Engineer: An exposed tryptophan stands out on one helix of our target, a PH0730-like N-terminal domain-containing protein from the Asgard group.

The target sequence is: MANYKEWIKTGARGARAEFSDADIFTTILLLTNGPMGRYRLQKELKLSESSTKSLLNYCKKKALVEIYSTRKGHILSRKGKQIAKRLNTIICDHGTFPVQIFKDNAHYFVFIAKKPFESKSENGKASFKPSWQLRDIAISYGAKAILFLKVLDPQHLNFPEEGLTLEKYYPMLETTILEKFQEALQCAAFLLVVSAPTSEQARKSAIISSLKFNENFYFKIASLLSG

The starting minibinder, our first reference, is: MPTVEEVIEIVKELAKNSKTLQEFRKKIDEFIKEFIKAAVKSDDPKIQKIIKALIPFKYRYDGDLGNNIEGERDAIIRSLRKAQ

A model of the two together, with the target as the first chain:
């Protein structure tokens, strides 16, 4: 029953849905720095024109965005900015970078912040989805590959299991990540990397997978969309 | 500590005992987790090669994964055989 709520809150999620919760959250993040026109948003999300129009109508109905001007398109409302701020407390950095981790396909990186985990104190552990569920979530949004790492400190990366260090099994990959992302690793508890056939698919898959990584994160933010 | 062939037989048995791909993936995830917990500190280089061969099926999904139980089973087996 709890897993079912994430589909209900964002409308239909299936083969024929016009847009998904990933498109909503990606739109909010894309508008963080100012207004965006419908055609640019359509390109950034790789949606049809009709799906983009439906997405924007939904976001306006939920008071997440508002019209900024005829030429410059839509901007986050006050509510949309508050949600974006909450998303940025979970995702402290994200983007595409010229680092090839997987063979072929576009890559997208998400750095999941330390702060959400510091407020969880039930036996010192947060509730996380198992890695096979994270993979299945990412694949359902178009991913071809996923890498999930725990950041012990900015110089030490692990797979989530104790003793399974990145250095031991993939030392050149660790060197590359540490050299490229020194600043982003300062804020991060986890790094999620997704590859997909296009950058747009990699971005939305990585963003939604990072939110669904902990069901409490997703549920709390998704309920703000509905409220 | 198990050999590559013993691990392959475990993977085959997990596939045989699964009715859906999701059930198989759950069983594989749990097996890899327990194997790593038991073996990650081993000094045996054969055991360490097995661990490395299993990582792509839990934390780094960069292989050509199957769309059904038999396809994913065979992908895991191919990875394990390269570890020999």
């Amino acid at each position: 029953m709890a897993n079912y709520k994430e589909w209900i809150k964002t409308g239909a999620r299936g083969a024929r849905a016009e847009f998904s919760d990933a498109d909503i959250f990606t739109t909010i993040l894309l508008l963080t720095n100012g207004p965006m026109g419908r055609y640019r948003l359509q390109k950034e999300l790789k949606l049809s024109e009709s799906s983009t129009k439906s997405l924007l109508n939904y976001c306006k109905k939920k008071a997440l965005v508002e019209i900024y001007s005829t030429r410059k398109g839509h901007i986050l409302s006050r509510k949309g900015k508050q949600i974006a701020k909450r998303l940025n407390t979970i995702i402290c950095d994200h983007g595409t970078f010229p680092v090839q981790i997987f063979k072929d396909n576009a890559h997208y990186f998400v750095f999941i912040a330390k702060k959400p985990f510091e407020s969880k104190s039930e036996n010192g552990k947060a509730s996380f989805k198992p890695s096979w569920q994270l993979r299945d979530i990412a694949i359902s949004y178009g991913a071809k590959a996923i890498l999930f790492l725990k950041v012990l400190d900015p110089q030490h990366l692990n797979f989530p299991e104790e003793g399974l260090t990145l250095e031991k099994y993939y030392p050149m990959l660790e060197t590359t990540i540490l050299e490229k992302f020194q600043e982003a690793l300062q804020c991060a508890a986890f790094l999620l990397v997704v590859s997909a056939p296009t950058s747009e698919q990699a971005r939305k898959s990585a963003i939604i997978s990072s939110l669904k990584f902990n069901e409490n994160f997703y549920f709390k933010i998704a309920s703000l969309l509905s409220g | 500590m198990p050999t590559v062939e013993e691990v392959i037989e475990i993977v085959k048995e997990l596939a045989k005992n699964s009715k859906t791909l999701q059930e198989f993936r759950k069983k594989i995830d749990e097996f890899i987790k327990e194997f790593i917990k038991a073996a990650v500190k081993s000094d045996d280089p054969k055991i360490q090669k097995i661990i490395k061969a299993l990582i792509p099926f839990k934390y780094r999904y960069d292989g050509d994964l199957g769309n059904n139980i038999e396809g994913e089973r065979d992908a895991i087996i191919r990875s394990l055989r390269k570890a020999q």

Analyst: That is target W132. All structures and binding effects here are a model's predictions, not measurements. Each design alters the reference binder, replacing it only if predicted to bind better.

Engineer: Suppose we swap in V40D and I55Y. Is that a predicted upgrade?

Analyst: No, a large downgrade, with no reliable pose. In the reference, loop residue V40 touches target G163 and L164, while I55, on helix 3, nestles among target F159, L164, Y169 and Y170. Charge and extra bulk may both suit this greasy patch poorly.

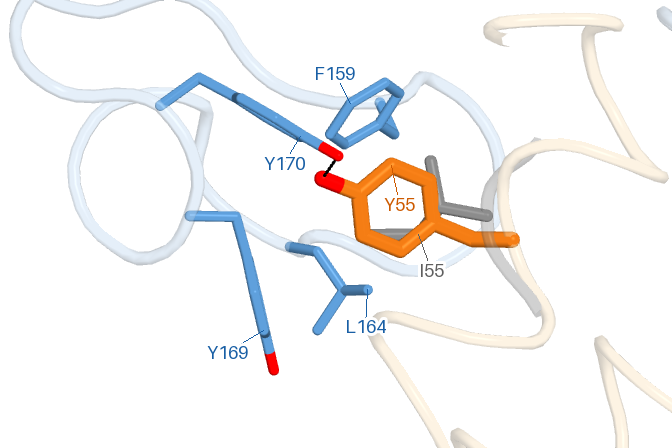
I55Y beside target F159, L164, Y169 and Y170, with the old side chain gray, the new orange and target residues blue. The close-ups each come from a single predicted structure, whose polar contacts are dashed; the text follows the consensus of the predictions, so the two can differ.

Engineer: Any predicted binding penalty from R60L and D62M?

Analyst: None, and no bonus either. On the binder's strand, L60 loses arginine's hydrogen bond to the target's I101 backbone but still touches L147 and Y170, so that bond seems dispensable. M62 meets target F102, as aspartate does.

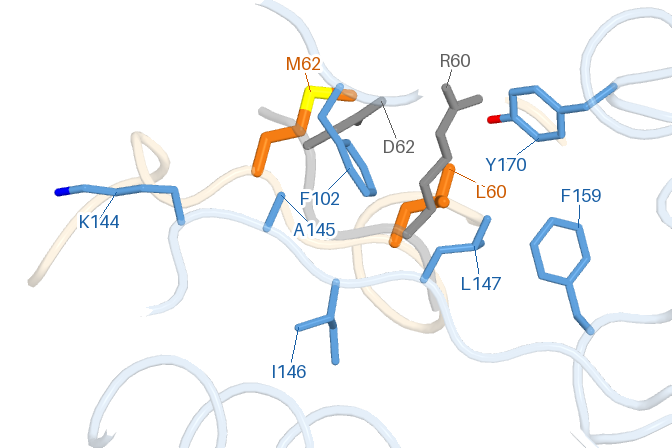
R60L and D62M near target F102, L147 and Y170.

Engineer: For K52Y, I55V and F57A, which way is binding expected to move?

Analyst: Sharply downward. Y52 loses lysine's hydrogen bond to the target's Y169 backbone and its contact with Y170. The smaller V55 reaches only target F159, probably underfilling the patch. Position 57 barely grazes the target either way.

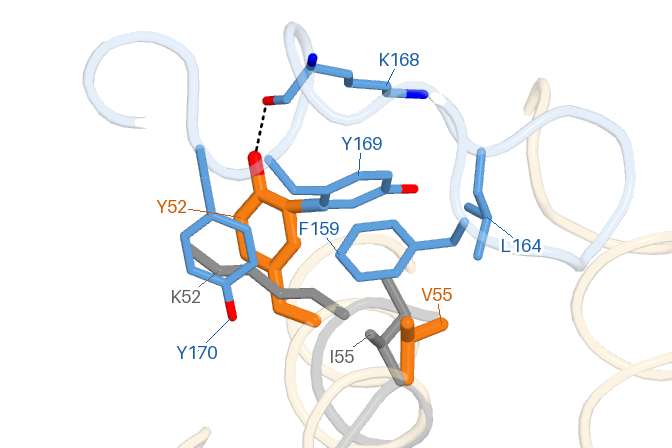
I55V and K52Y near target F159, L164, Y169 and Y170.

Engineer: Do F57Y and R60M improve predicted binding, or are they a liability?

Analyst: They improve it and enter the reference. M60 gives up the bond to target I101, keeps L147 and Y170, and adds F159. A flexible, nonpolar chain plausibly suits those neighbors. Y57 makes no lasting contact, though its share isn't isolated.

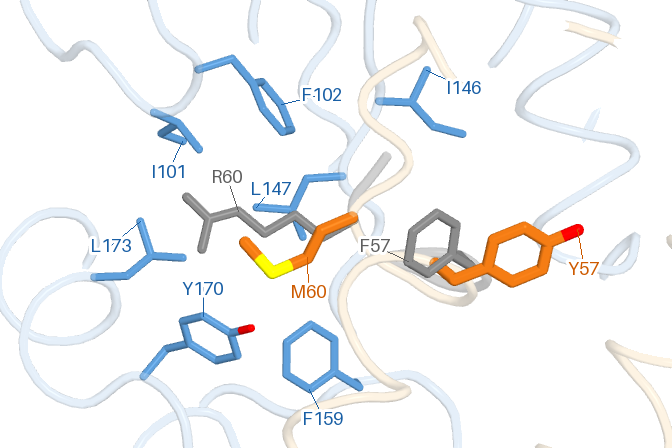
R60M and F57Y near target L147, F159 and Y170.

Engineer: Do I51D, Y59F and Y61Q disrupt the modelled association?

Analyst: Yes, severely. D51, on helix 3, gains a salt bridge to target K168, and F59 keeps tyrosine's packing. But Q61 loses the backbone pairing with target I146, and binder V40 loses its contacts. Weaker strand pairing may outweigh the new bridge.

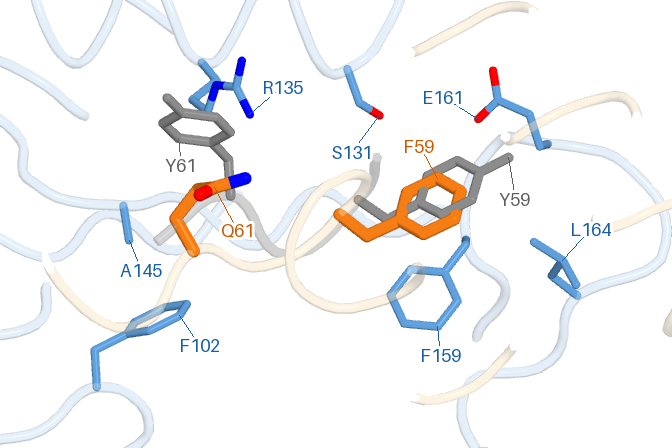
Y59F and Y61Q near target R135, F159, E161 and L164.

Engineer: Might K52W with Y61D be expected to bind more poorly?

Analyst: Yes, poorer binding is expected. W52 keeps only its packing against target Y169, losing the hydrogen bond and Y170. D61 touches target R135 and I139 but no longer pairs with I146, hinting that a ring helps seat the strand.

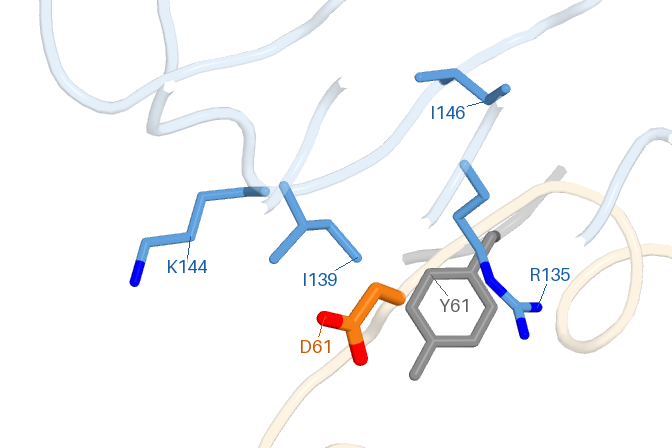
Y61D beside target R135, I139 and I146.

Engineer: Would K37E and K58I be a predicted upgrade?

Analyst: No, a downgrade. Position 37 stays clear of the target. I58, ending helix 3, loses a backbone hydrogen bond to target S131, and binder G63 loses another to target K144. Perhaps a branched residue distorts the approach to the strand.

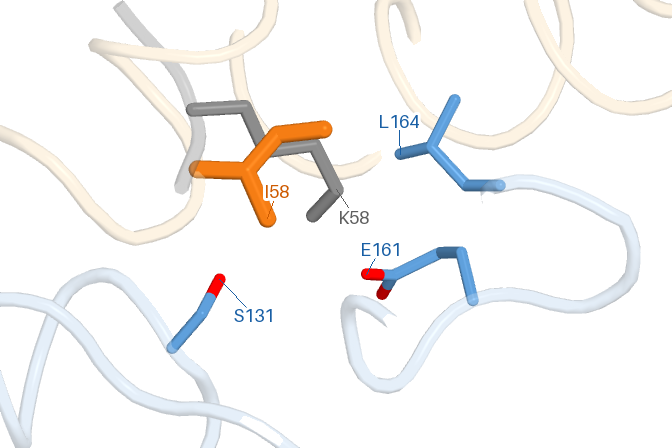
K58I near target S131, E161 and L164.

Engineer: Any modelled penalty from Y59F, Y61F and D62E?

Analyst: None; it's a bonus, and all three join the reference. F59 keeps target F159, P160, E161 and L164, adding S131 and backbone pairing with F148. F61 adds packing against target I139 and I146, and the longer E62 reaches target F102 and A145. Shedding hydroxyls may let the rings settle closer, though credit is shared.

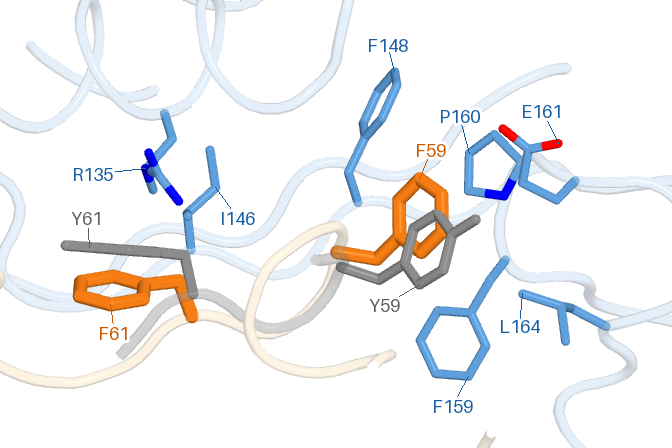
Y59F and Y61F near target R135, I146, F148 and F159.

Engineer: What direction does predicted binding take with Q48F, F59L and L65M?

Analyst: Steeply downward. F48 cannot make glutamine's hydrogen bonds to target K168 and Y169. L59 retains only target F159 and P160 and loses the F148 pairing, suggesting leucine is too small. M65 still touches target R135.

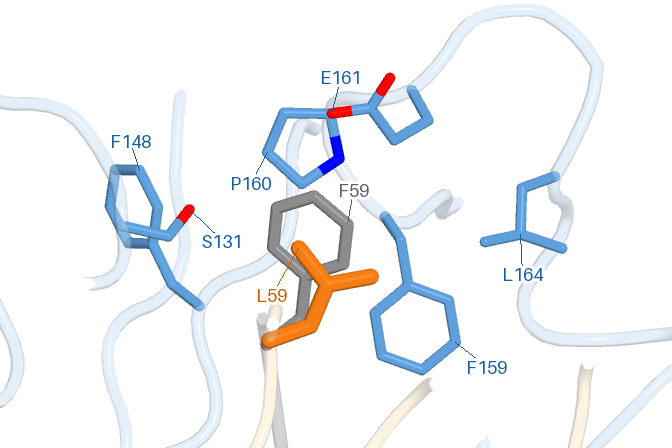
F59L near target F148, F159, P160 and L164.

Engineer: Are P56A and D74N a predicted improvement or a liability?

Analyst: Neither; they're neutral. Proline and alanine alike only brush target Y170, and position 74, on helix 4, has no stable target contact.

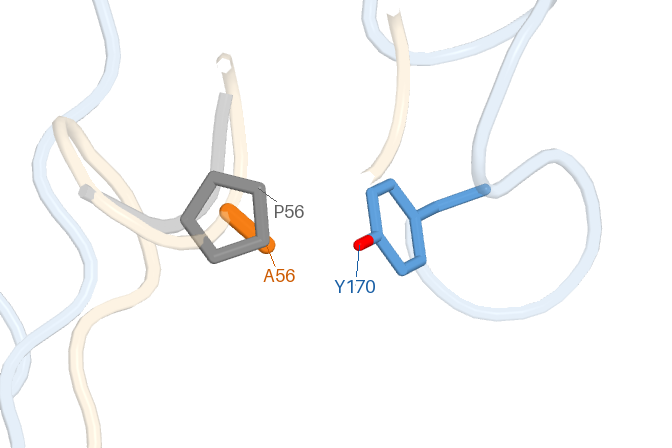
P56A beside target Y170.

Engineer: Do Q22K, V40P and I55M disrupt association in the model?

Analyst: Yes, badly. K22 still rests against target W132. P40, lacking a backbone NH, loses valine's hydrogen bond to target K168 along with the G163 contact. M55 trades target L164 for Y170. Either change could loosen this side of the interface.

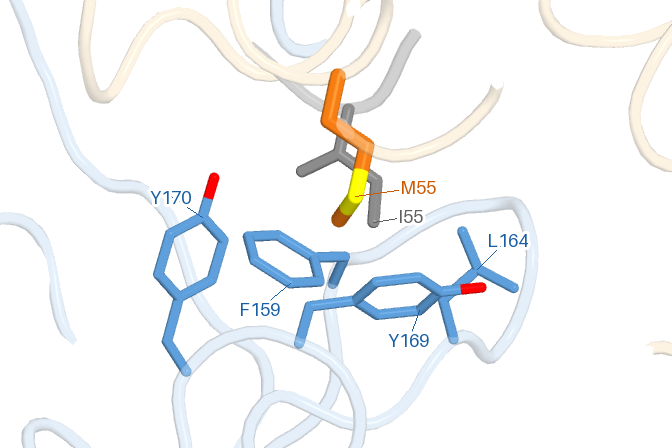
I55M among target F159, L164, Y169 and Y170.

Engineer: Might V40L with K58M be expected to bind worse?

Analyst: No, it should bind similarly, so the reference stands. L40 preserves the backbone bond to target K168 and adds Y169. M58 loses the bond to target S131 and the salt bridge to E161, so these are either minor or compensated.

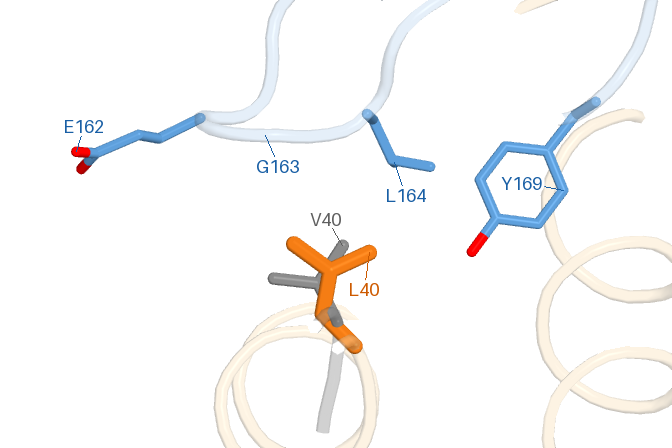
V40L near target G163, L164 and Y169.

Engineer: Suppose we bring in R25K and G66A. A predicted upgrade?

Analyst: Yes, an upgrade, and the new reference. On helix 2, K25 behaves like arginine, touching target W132 and forming a salt bridge with D136 close to the positive R135. A66 makes no steady contact, but its loop neighbor D64 gains a salt bridge to target K144. Alanine may steady that loop; the substitutions' own contacts don't explain the gain.

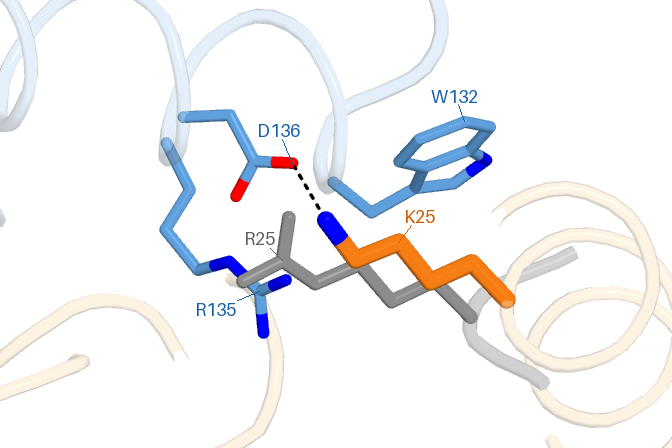
R25K beside target W132, R135 and D136.

Engineer: Any expected penalty from K33V, I51T and E62N?

Analyst: Yes, a heavy one. Position 33 still skims target E161, and T51 still meets target Y169, though with less nonpolar surface. The shorter N62 loses target F102, and binder V40 loses its bond to target K168. No single cause is clear.

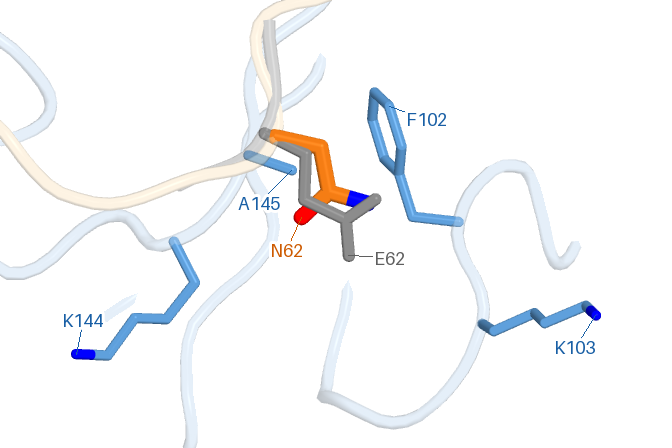
E62N near target F102 and A145.

Engineer: For K33I, F59L and E62D, where does modelled binding go?

Analyst: Far downward. I33 gains contact with target E161, and D62 keeps glutamate's partners. L59 loses target S131, P160 and the F148 pairing. Both leucine designs lose that pairing, which suggests the ring matters.

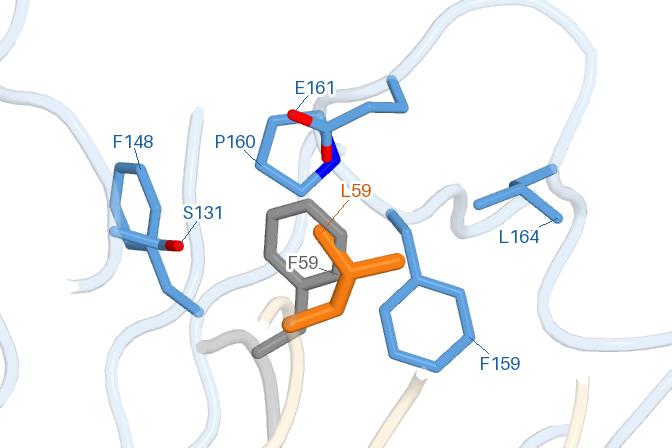
F59L near target S131, F148, F159 and P160.

Engineer: Do K25Q and F61Y improve predicted binding, or count against it?

Analyst: They're a liability. Q25 keeps target W132 but, being neutral, loses the D136 salt bridge. Y61 keeps phenylalanine's contacts, while binder Y57 loses its hold on target R135. The missing charge is a plausible cause, though the hydroxyl may contribute.

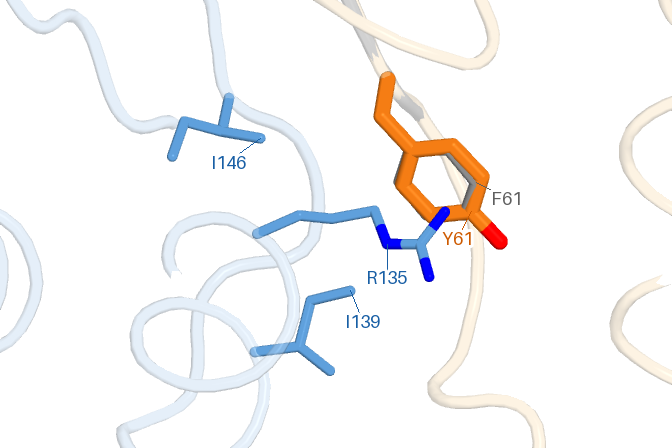
F61Y beside target R135, I139 and I146.

Engineer: Does K25Q with I55M disrupt the computed association?

Analyst: Yes, strongly. Q25 again lacks the salt bridge and now hardly reaches target W132. M55 loses target L164 and Y170. The drop exceeds that of the previous K25Q design, suggesting methionine fits this patch less well than branched isoleucine.

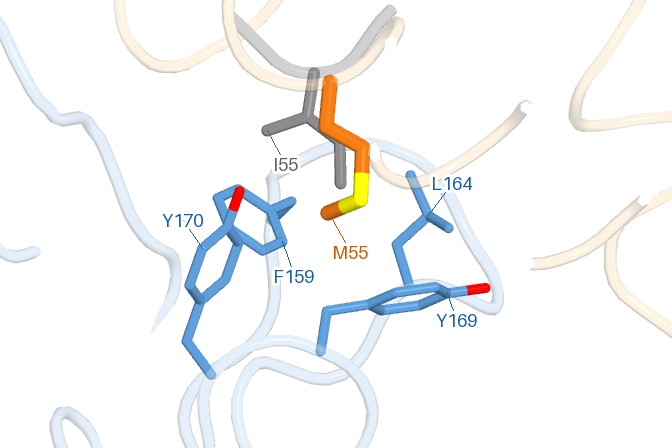
I55M among target F159, L164, Y169 and Y170.

Engineer: Might I55P with F59Q be expected to bind more poorly?

Analyst: Yes, much poorer binding is expected, and no trustworthy pose emerges. Proline probably disturbs helix 3, while glutamine replaces a ring with a polar group. Both original side chains lie against target F159 and L164.

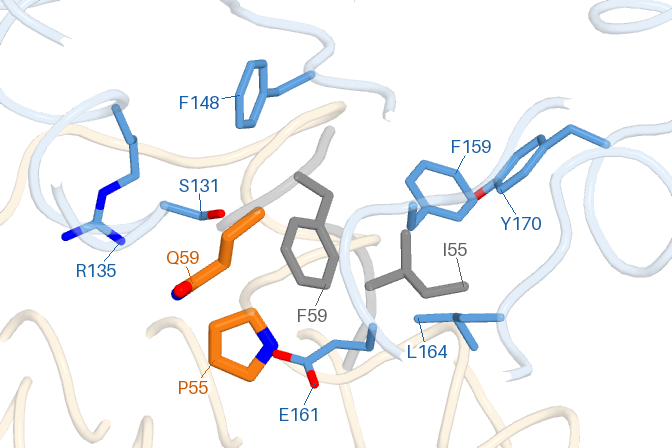
F59Q and I55P, laid onto the reference pose, near target F159, L164 and Y170.

Engineer: Which design comes out best overall?

Analyst: The one carrying R25K, F57Y, Y59F, R60M, Y61F, D62E and G66A. It has a confidently modelled interface and is predicted to bind far better than the start.

Its sequence is: MPTVEEVIEIVKELAKNSKTLQEFKKKIDEFIKEFIKAAVKSDDPKIQKIIKALIPYKFMFEGDLANNIEGERDAIIRSLRKAQ

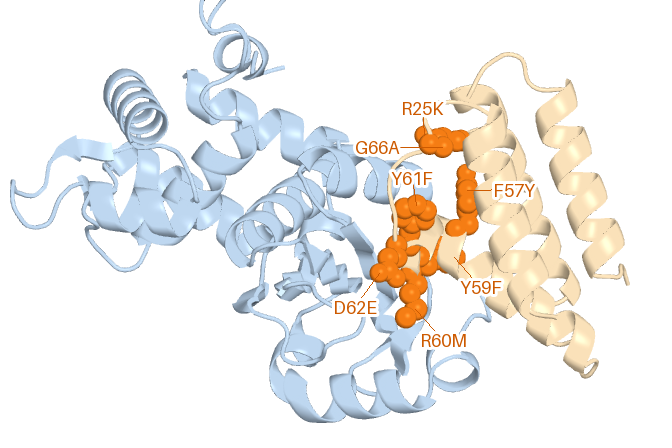
The final complex, with the target pale blue, the binder pale orange and side chains that differ from the start as orange spheres.

Engineer: What does this target want from a binder?

Analyst: The predictions favor a nonpolar center: isoleucine at 55 and phenylalanine at 59 against target F159 and L164, methionine at 60 against L147 and Y170, and phenylalanine at 61 against R135 and I139. The backbone of binder 59, 61 and 63 should pair with target F148, I146 and K144.

Around that center, they favor a positive residue at 25 for target D136, with its stem against W132. Near target K168 and Y169, they favor valine or leucine at 40, glutamine at 48, isoleucine at 51 and lysine at 52.

They disfavor replacing I55, losing the rings at 59 or 61, and putting aspartate or proline at 40. Because substitutions always come in groups, each preference remains an inference.